# Mutations in a minibinder against a HicB family protein

The 77-residue minibinder covered an exposed strand edge of a bacterial HicB family protein, the adjoining sheet face, and a helix bearing acidic and aromatic side chains. All structures and outcomes were computed rather than measured, so real binding may differ.

Target sequence: MMKYKGYTGHVKYDDEAKIFHGEVLGIKDVATFQGTTVEEIEQAFKDSVDDYLAFCKERGEEPDRPFSGKFNLRIPPELHAKLSIAAQLQGESLNNYITKMLHKFVA

Starting binder sequence: GLNVRVEVKHRGDVLVVFIMVSKGDKGLRLQLLVKNEAQLRYTLNLLYSKGAFDKFTKEDFKEVFREAVEAFRRAAQ

Modelled complex:
């Protein structure tokens, strides 16, 4: 997947339309772009990100950051306790322990 | 009621179509890079089929579609 200025682009080929259709991931808005060659779709992705950022600035809005690594998680208290104890026994922060566990499952 | 705002800007041989849709506390914002009206129509229908307008009625989508095509035509000349 393509990356530019911290954003990720996903592209799919539409064989009926004979075109690459792309989307910017990780923003709540919908931002799409298109191209017929690899070079064209790569440039269209960069242009889409630049246009999104310019549009946010023009409106005085903060652009979404698609995958900051920070998010709120709510879990059952008993699971919270189990994770905290497991992290302590390993000599790790809760955050580091959870990150390690998540890597094992999402590859 | 439904509020639709469409802005179209040129970027070389591509047009950037910004669509802002609101209805009460529901909102949807689209940024579509397209070369022509056929691509605009294709993209909007694809987004509809993928559920991008699930918060809105089919009649709402038809209005957004009409407003977007009209704005595109004015900008594309």
């Amino acid at each position: 997947m393509m990356k530019y200025k911290g954003y990720t682009g996903h592209v799919k080929y539409d064989d009926e339309a004979k075109i690459f259709h792309g989307e910017v991931l990780g923003i709540k808005d919908v931002a799409t772009f298109q191209g017929t060659t690899v070079e064209e779709i790569e440039q269209a992705f960069k242009d889409s990100v630049d246009d999104y950022l310019a549009f946010c600035k023009e409106r005085g809005e903060e652009p979404d950051r698609p995958f900051s690594g920070k998010f709120n998680l709510r879990i059952p208290p008993e699971l919270h306790a189990k994770l905290s104890i497991a992290a302590q026994l390993q000599g790790e922060s809760l955050n580091n322990y959870i990150t390690k566990m998540l890597h094992k499952f999402v590859a | 009621g439904l509020n639709v705002r469409v802005e179209v800007k040129h970027r070389g041989d591509v047009l950037v179509v910004f669509i802002m849709v609101s209805k009460g506390d529901k909102g949807l914002r689209l940024q579509l890079l397209v070369k022509n009206e056929a691509q605009l129509r294709y993209t909007l229908n694809l987004l509809y089929s993928k559920g991008a307008f699930d918060k809105f009625t089919k009649e709402d989508f038809k209005e957004v579609f009409r407003e977007a095509v009209e704005a595109f035509r004015r900008a594309a000349q």

The binder's third strand paired with target Val30 and Thr32, and its first helix lay across the sheet. Each design was made from and compared with the baseline, the best design up to that point.

## Glutamine 39 to leucine

All told, the glutamine 39 to leucine variant was predicted to bind more strongly. In the first helix, glutamine had only grazed target Ile19 and Gln34, whereas leucine packed against both, probably burying more nonpolar surface. This design became the baseline.

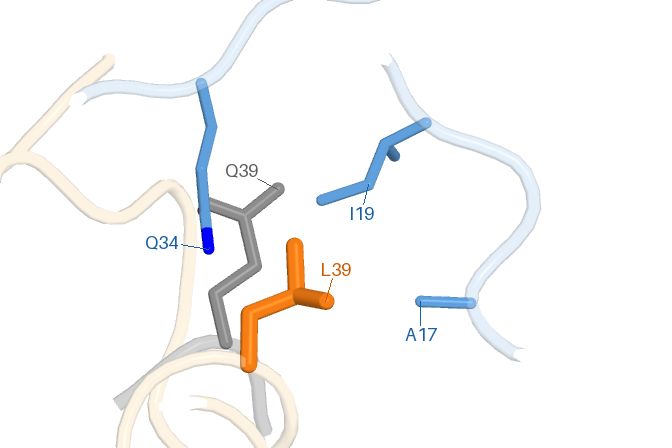
Glutamine 39 (gray) to leucine (orange), with target Ala17, Ile19 and Gln34 in blue. The close-ups each come from a single predicted structure, whose polar contacts are dashed; the text goes by what most predictions agree on, which may be fewer bonds.

## Phenylalanine 18 to valine, lysine 35 to tyrosine, leucine 47 to phenylalanine

The triple substitution sharply reduced predicted affinity. Binder Phe18 had contacted target Phe55, Lys35 had paired with target Glu40, and Leu47 had rested on target Val30. The variant could not be placed reliably, and no single mutation could be blamed.

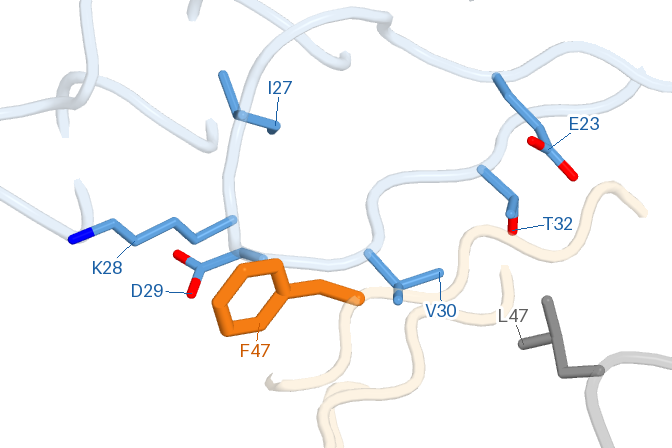
Leucine 47 to phenylalanine, superimposed on the earlier pose, near target Val30 and Thr32.

## Leucine 47 to lysine

In the leucine 47 to lysine variant, the binder's modelled hold was far weaker. The pose changed, with lysine leaving target Val30 to form salt bridges with Asp29 and Glu61. The nonpolar patch beneath the binder's helix apparently did not accommodate a charge.

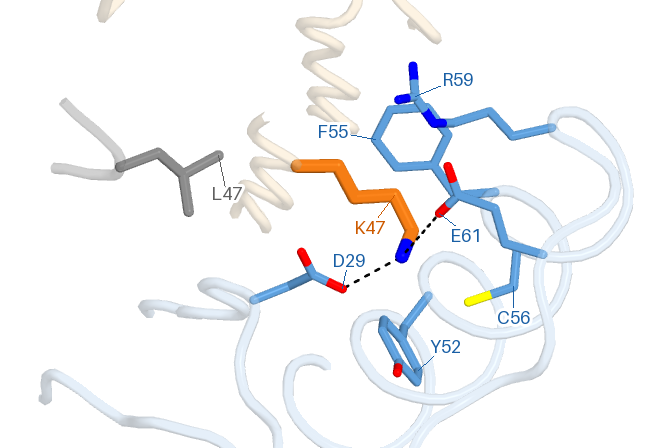
Leucine 47 to lysine, with the old binder superimposed on the new pose, near target Asp29, Phe55 and Glu61.

## Methionine 20 to tryptophan

Put simply, methionine 20 to tryptophan was predicted to leave the binder sticking much as before. The larger second-strand side chain kept contact with target Phe55 and reached Arg59 without evident benefit. Methionine was retained.

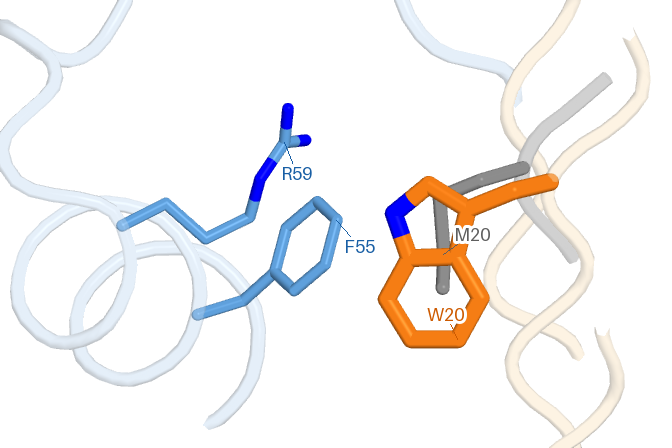
Methionine 20 to tryptophan beside target Phe55 and Arg59.

## Arginine 11 to alanine

Overall, the arginine 11 to alanine variant was predicted to bind more weakly. From the first strand, arginine had formed salt bridges with target Asp47 and Asp51, while alanine made no lasting contact. Losing this charge pairing probably explained the decline, although binder Leu39 also lost its packing.

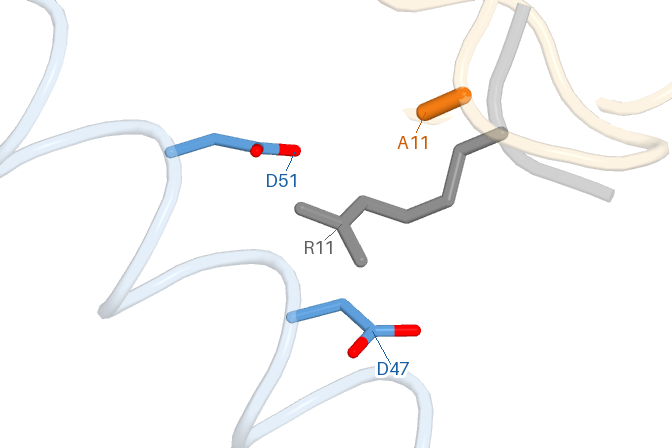
Arginine 11 to alanine opposite target Asp47 and Asp51.

## Arginine 5 to glutamate

The arginine 5 to glutamate substitution was roughly neutral for predicted affinity. It replaced a like-charge approach to target Arg59 with a salt bridge, perhaps too exposed to water to matter. This first-strand mutation was not kept.

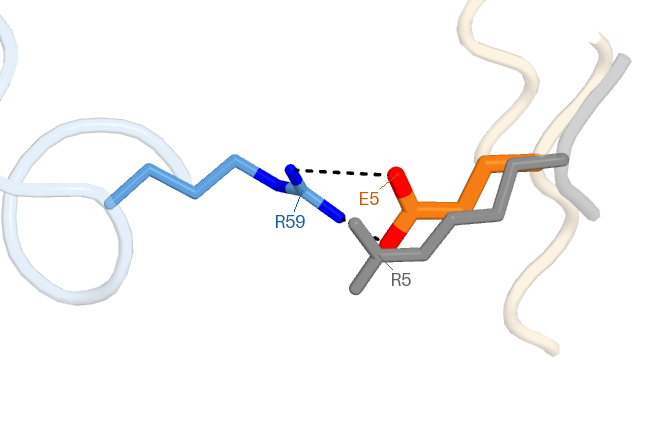
Arginine 5 to glutamate near target Arg59.

## Glutamine 31 to isoleucine, leucine 39 to glutamine, lysine 50 to glutamate

In this triple variant, the binder's modelled hold was stronger. Binder Ile31 preserved the strand pairing, gave up glutamine's hydrogen bonds to target Ser48 and Tyr52, and gained packing against Phe55. Binder Glu50 paired with target Lys12 but lay near Glu23, lysine's former partner, while the restored Gln39 lost contact with target Ile19. Isoleucine suits both strands and aromatic neighbours, but its contribution was not isolated. All three mutations entered the baseline.

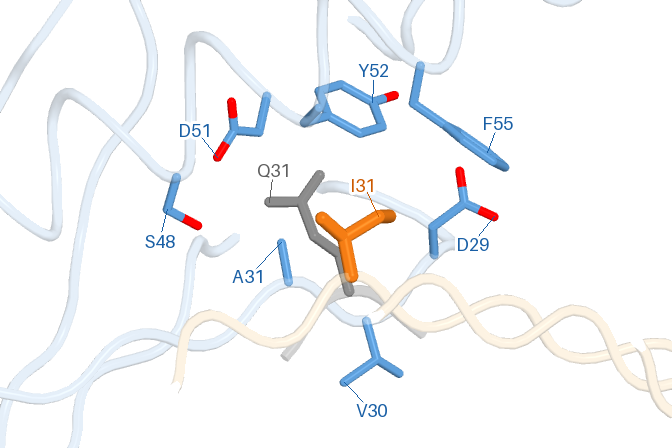
Glutamine 31 to isoleucine among target Ala31, Ser48, Tyr52 and Phe55.

## Isoleucine 31 to asparagine

Put simply, isoleucine 31 to asparagine was predicted to make the binder stick far less tightly. The backbone hydrogen bonds survived, but packing against target Phe55 disappeared. A short polar side chain seemed poorly matched to this largely nonpolar site.

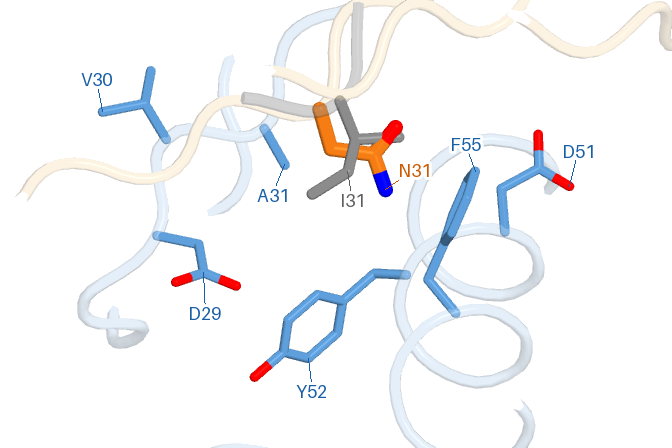
Isoleucine 31 to asparagine near target Ala31 and Phe55.

## Leucine 33 to histidine

All told, the leucine 33 to histidine variant was expected to bind about as strongly. Histidine kept this third-strand position's contacts with target Thr32, Phe33, Asp47, Ser48 and Asp51. A new hydrogen bond to Asp51 may merely have offset the cost of burying a polar ring. The baseline stood.

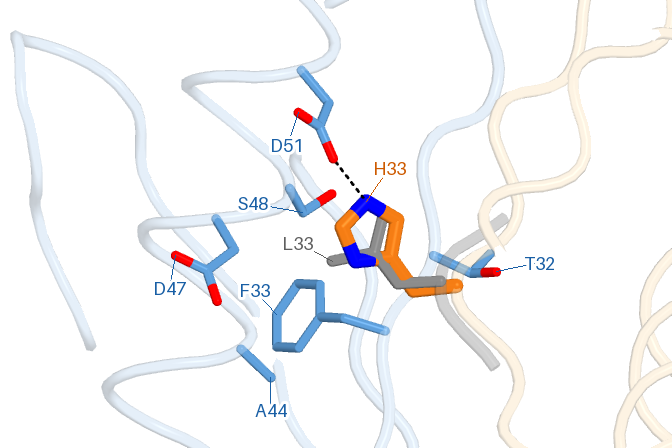
Leucine 33 to histidine beside target Phe33, Asp47 and Asp51.

## Leucine 30 to phenylalanine, leucine 32 to phenylalanine, leucine 33 to valine

These third-strand substitutions greatly reduced predicted affinity. The phenylalanines still met target Val30 and Thr32, but valine lost the backbone hydrogen bond to Thr32 and most of leucine's packing. The binder's helix also shed contacts, possibly through crowding by the rings, though the mutations' effects could not be separated.

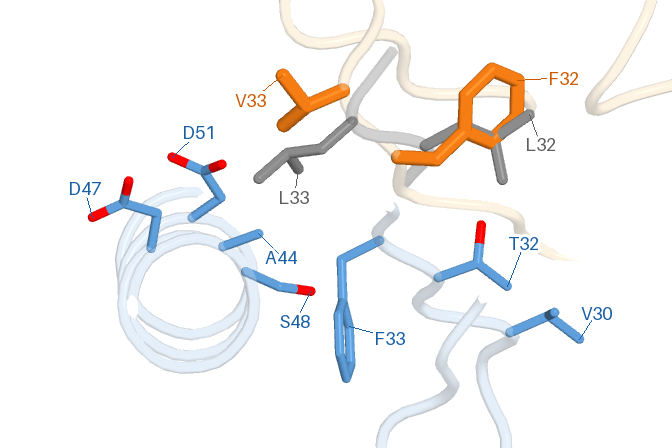
Leucine 33 to valine and leucine 32 to phenylalanine near target Val30, Thr32 and Phe33.

## Leucine 32 to tyrosine

In the leucine 32 to tyrosine variant, the binder's computed hold was far weaker. Tyrosine still touched target Thr32, but neighbouring binder Leu33 lost contact with target Phe33, Asp47 and Asp51. A bulky ring here may have disturbed how the strand sat, consistent with the preceding design.

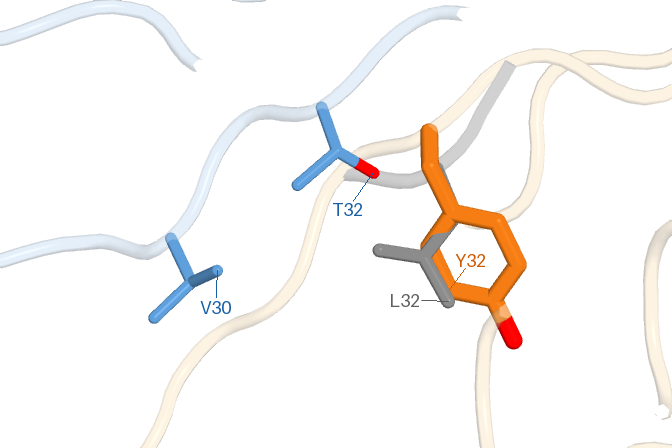
Leucine 32 to tyrosine beside target Val30 and Thr32.

## Arginine 29 to tryptophan

In short, arginine 29 to tryptophan was predicted to make the binder stick much less tightly. Tryptophan packed broadly and kept the third strand's backbone bond to target Val30, but lost the salt bridges to Asp29 and Glu61. Binder Arg11 also parted from target Asp47. Added packing apparently could not replace charge pairing.

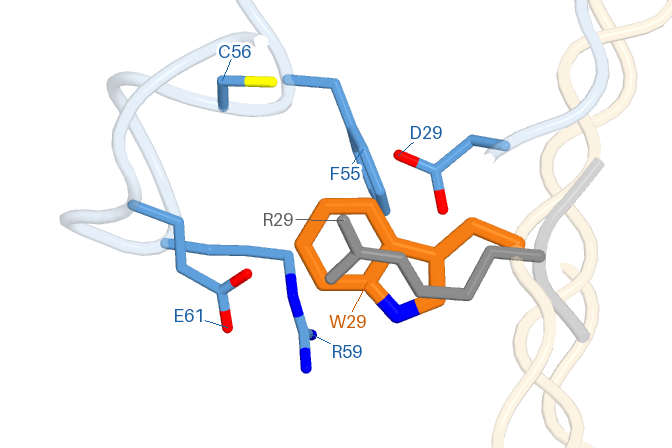
Arginine 29 to tryptophan among target Asp29, Phe55 and Glu61.

## Arginine 11 to tyrosine, arginine 29 to valine, leucine 47 to phenylalanine

All told, this triple variant was predicted to bind far more weakly. No dependable pose emerged. Removing two arginines that paired with target carboxylates was a plausible cause, as was enlarging the side chain over target Val30 and Thr32.

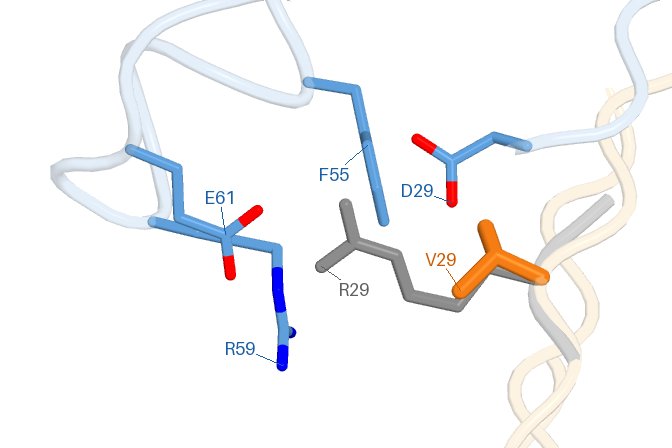
Arginine 29 to valine, superimposed on the earlier pose, near target Asp29 and Glu61.

## Leucine 33 to proline

The leucine 33 to proline substitution enhanced predicted affinity. Lacking an amide hydrogen, proline lost the backbone bond to target Thr32, and it packed against that residue in place of leucine's wider contacts. Elsewhere, binder Glu7, Ile31 and Leu46 gained contacts with target Arg59, Tyr52 and Lys12, respectively. These changes did not clearly explain the gain, though proline may have stiffened a favorable backbone shape. This design became the baseline.

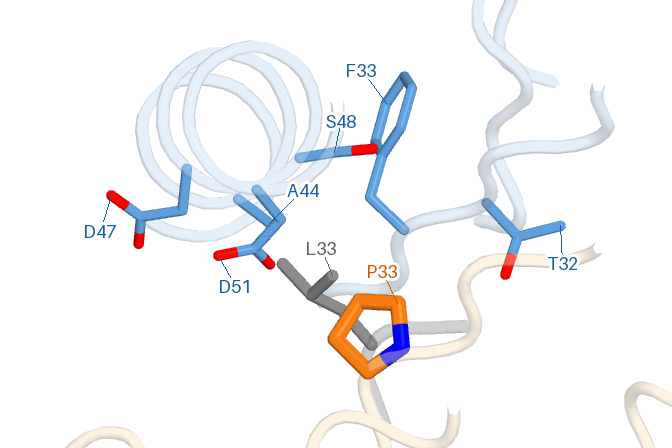
Leucine 33 to proline near target Thr32, Phe33 and Asp51.

## Methionine 20 to phenylalanine, arginine 29 to histidine, lysine 35 to arginine

With these three mutations, the binder's modelled hold was weaker. Binder Phe20 added contact with target Arg59, and Arg35 preserved the loop's salt bridge to target Glu40. Binder His29 hydrogen-bonded to target Asp29 but lacked arginine's salt bridges, a likely though unisolated cause.

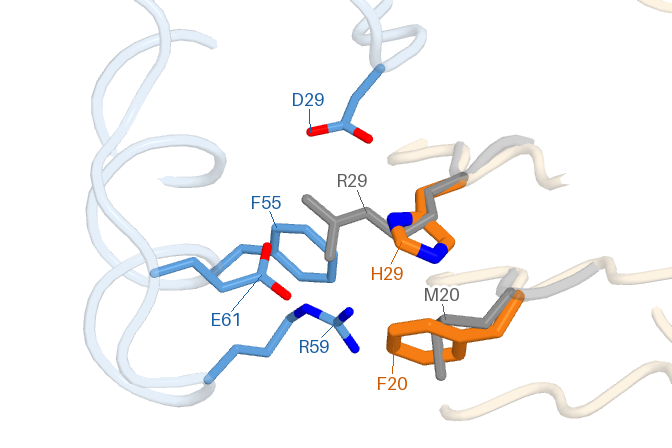
Arginine 29 to histidine and methionine 20 to phenylalanine near target Asp29, Phe55, Arg59 and Glu61.

## Tyrosine 42 to arginine

Put simply, tyrosine 42 to arginine left the binder's predicted grip about the same. This helix position traded a hydrogen bond to target Asp14 and packing against Ala17 and Ile19 for salt bridges with Asp14 and Glu16. The exchange appeared even, and tyrosine stayed.

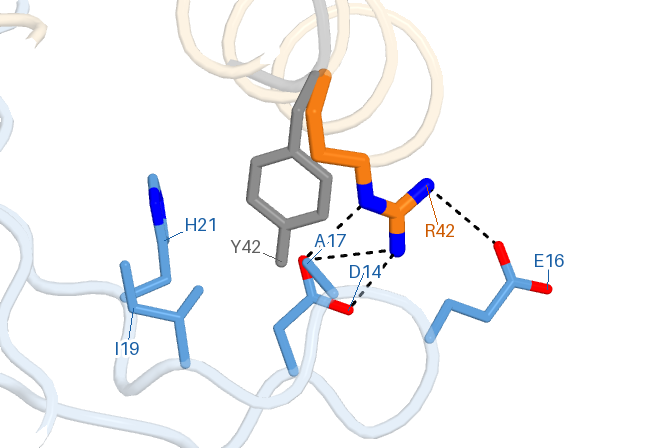
Tyrosine 42 to arginine beside target Asp14, Glu16, Ala17 and Ile19.

## Glutamine 31 to isoleucine, leucine 33 to proline and lysine 50 to glutamate combined

The best design differed from the start by these three mutations. It was predicted to bind far more strongly than the start, through a confidently modelled interface.

Final binder sequence: GLNVRVEVKHRGDVLVVFIMVSKGDKGLRLILPVKNEAQLRYTLNLLYSEGAFDKFTKEDFKEVFREAVEAFRRAAQ

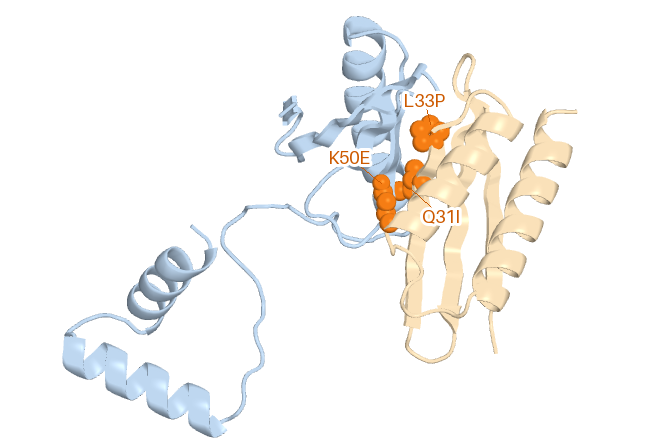
The final complex, with the target pale blue, the binder pale orange and side chains differing from the start as orange spheres.

The predictions favored a binder strand paired with target Val30 and Thr32, carrying nonpolar Ile31 toward target Phe55, followed by Leu32 and Pro33. They also favored binder Arg11 opposite target Asp47 and Asp51, binder Arg29 opposite target Asp29 and Glu61, and aliphatic binder Leu47 over target Val30. Binder positions 5, 20 and 42 tolerated the replacements tested singly. The changes to avoid, on these predictions, were loss of the arginine at 11 or 29, a short polar side chain at 31, an aromatic ring at 32 and a positive charge at 47.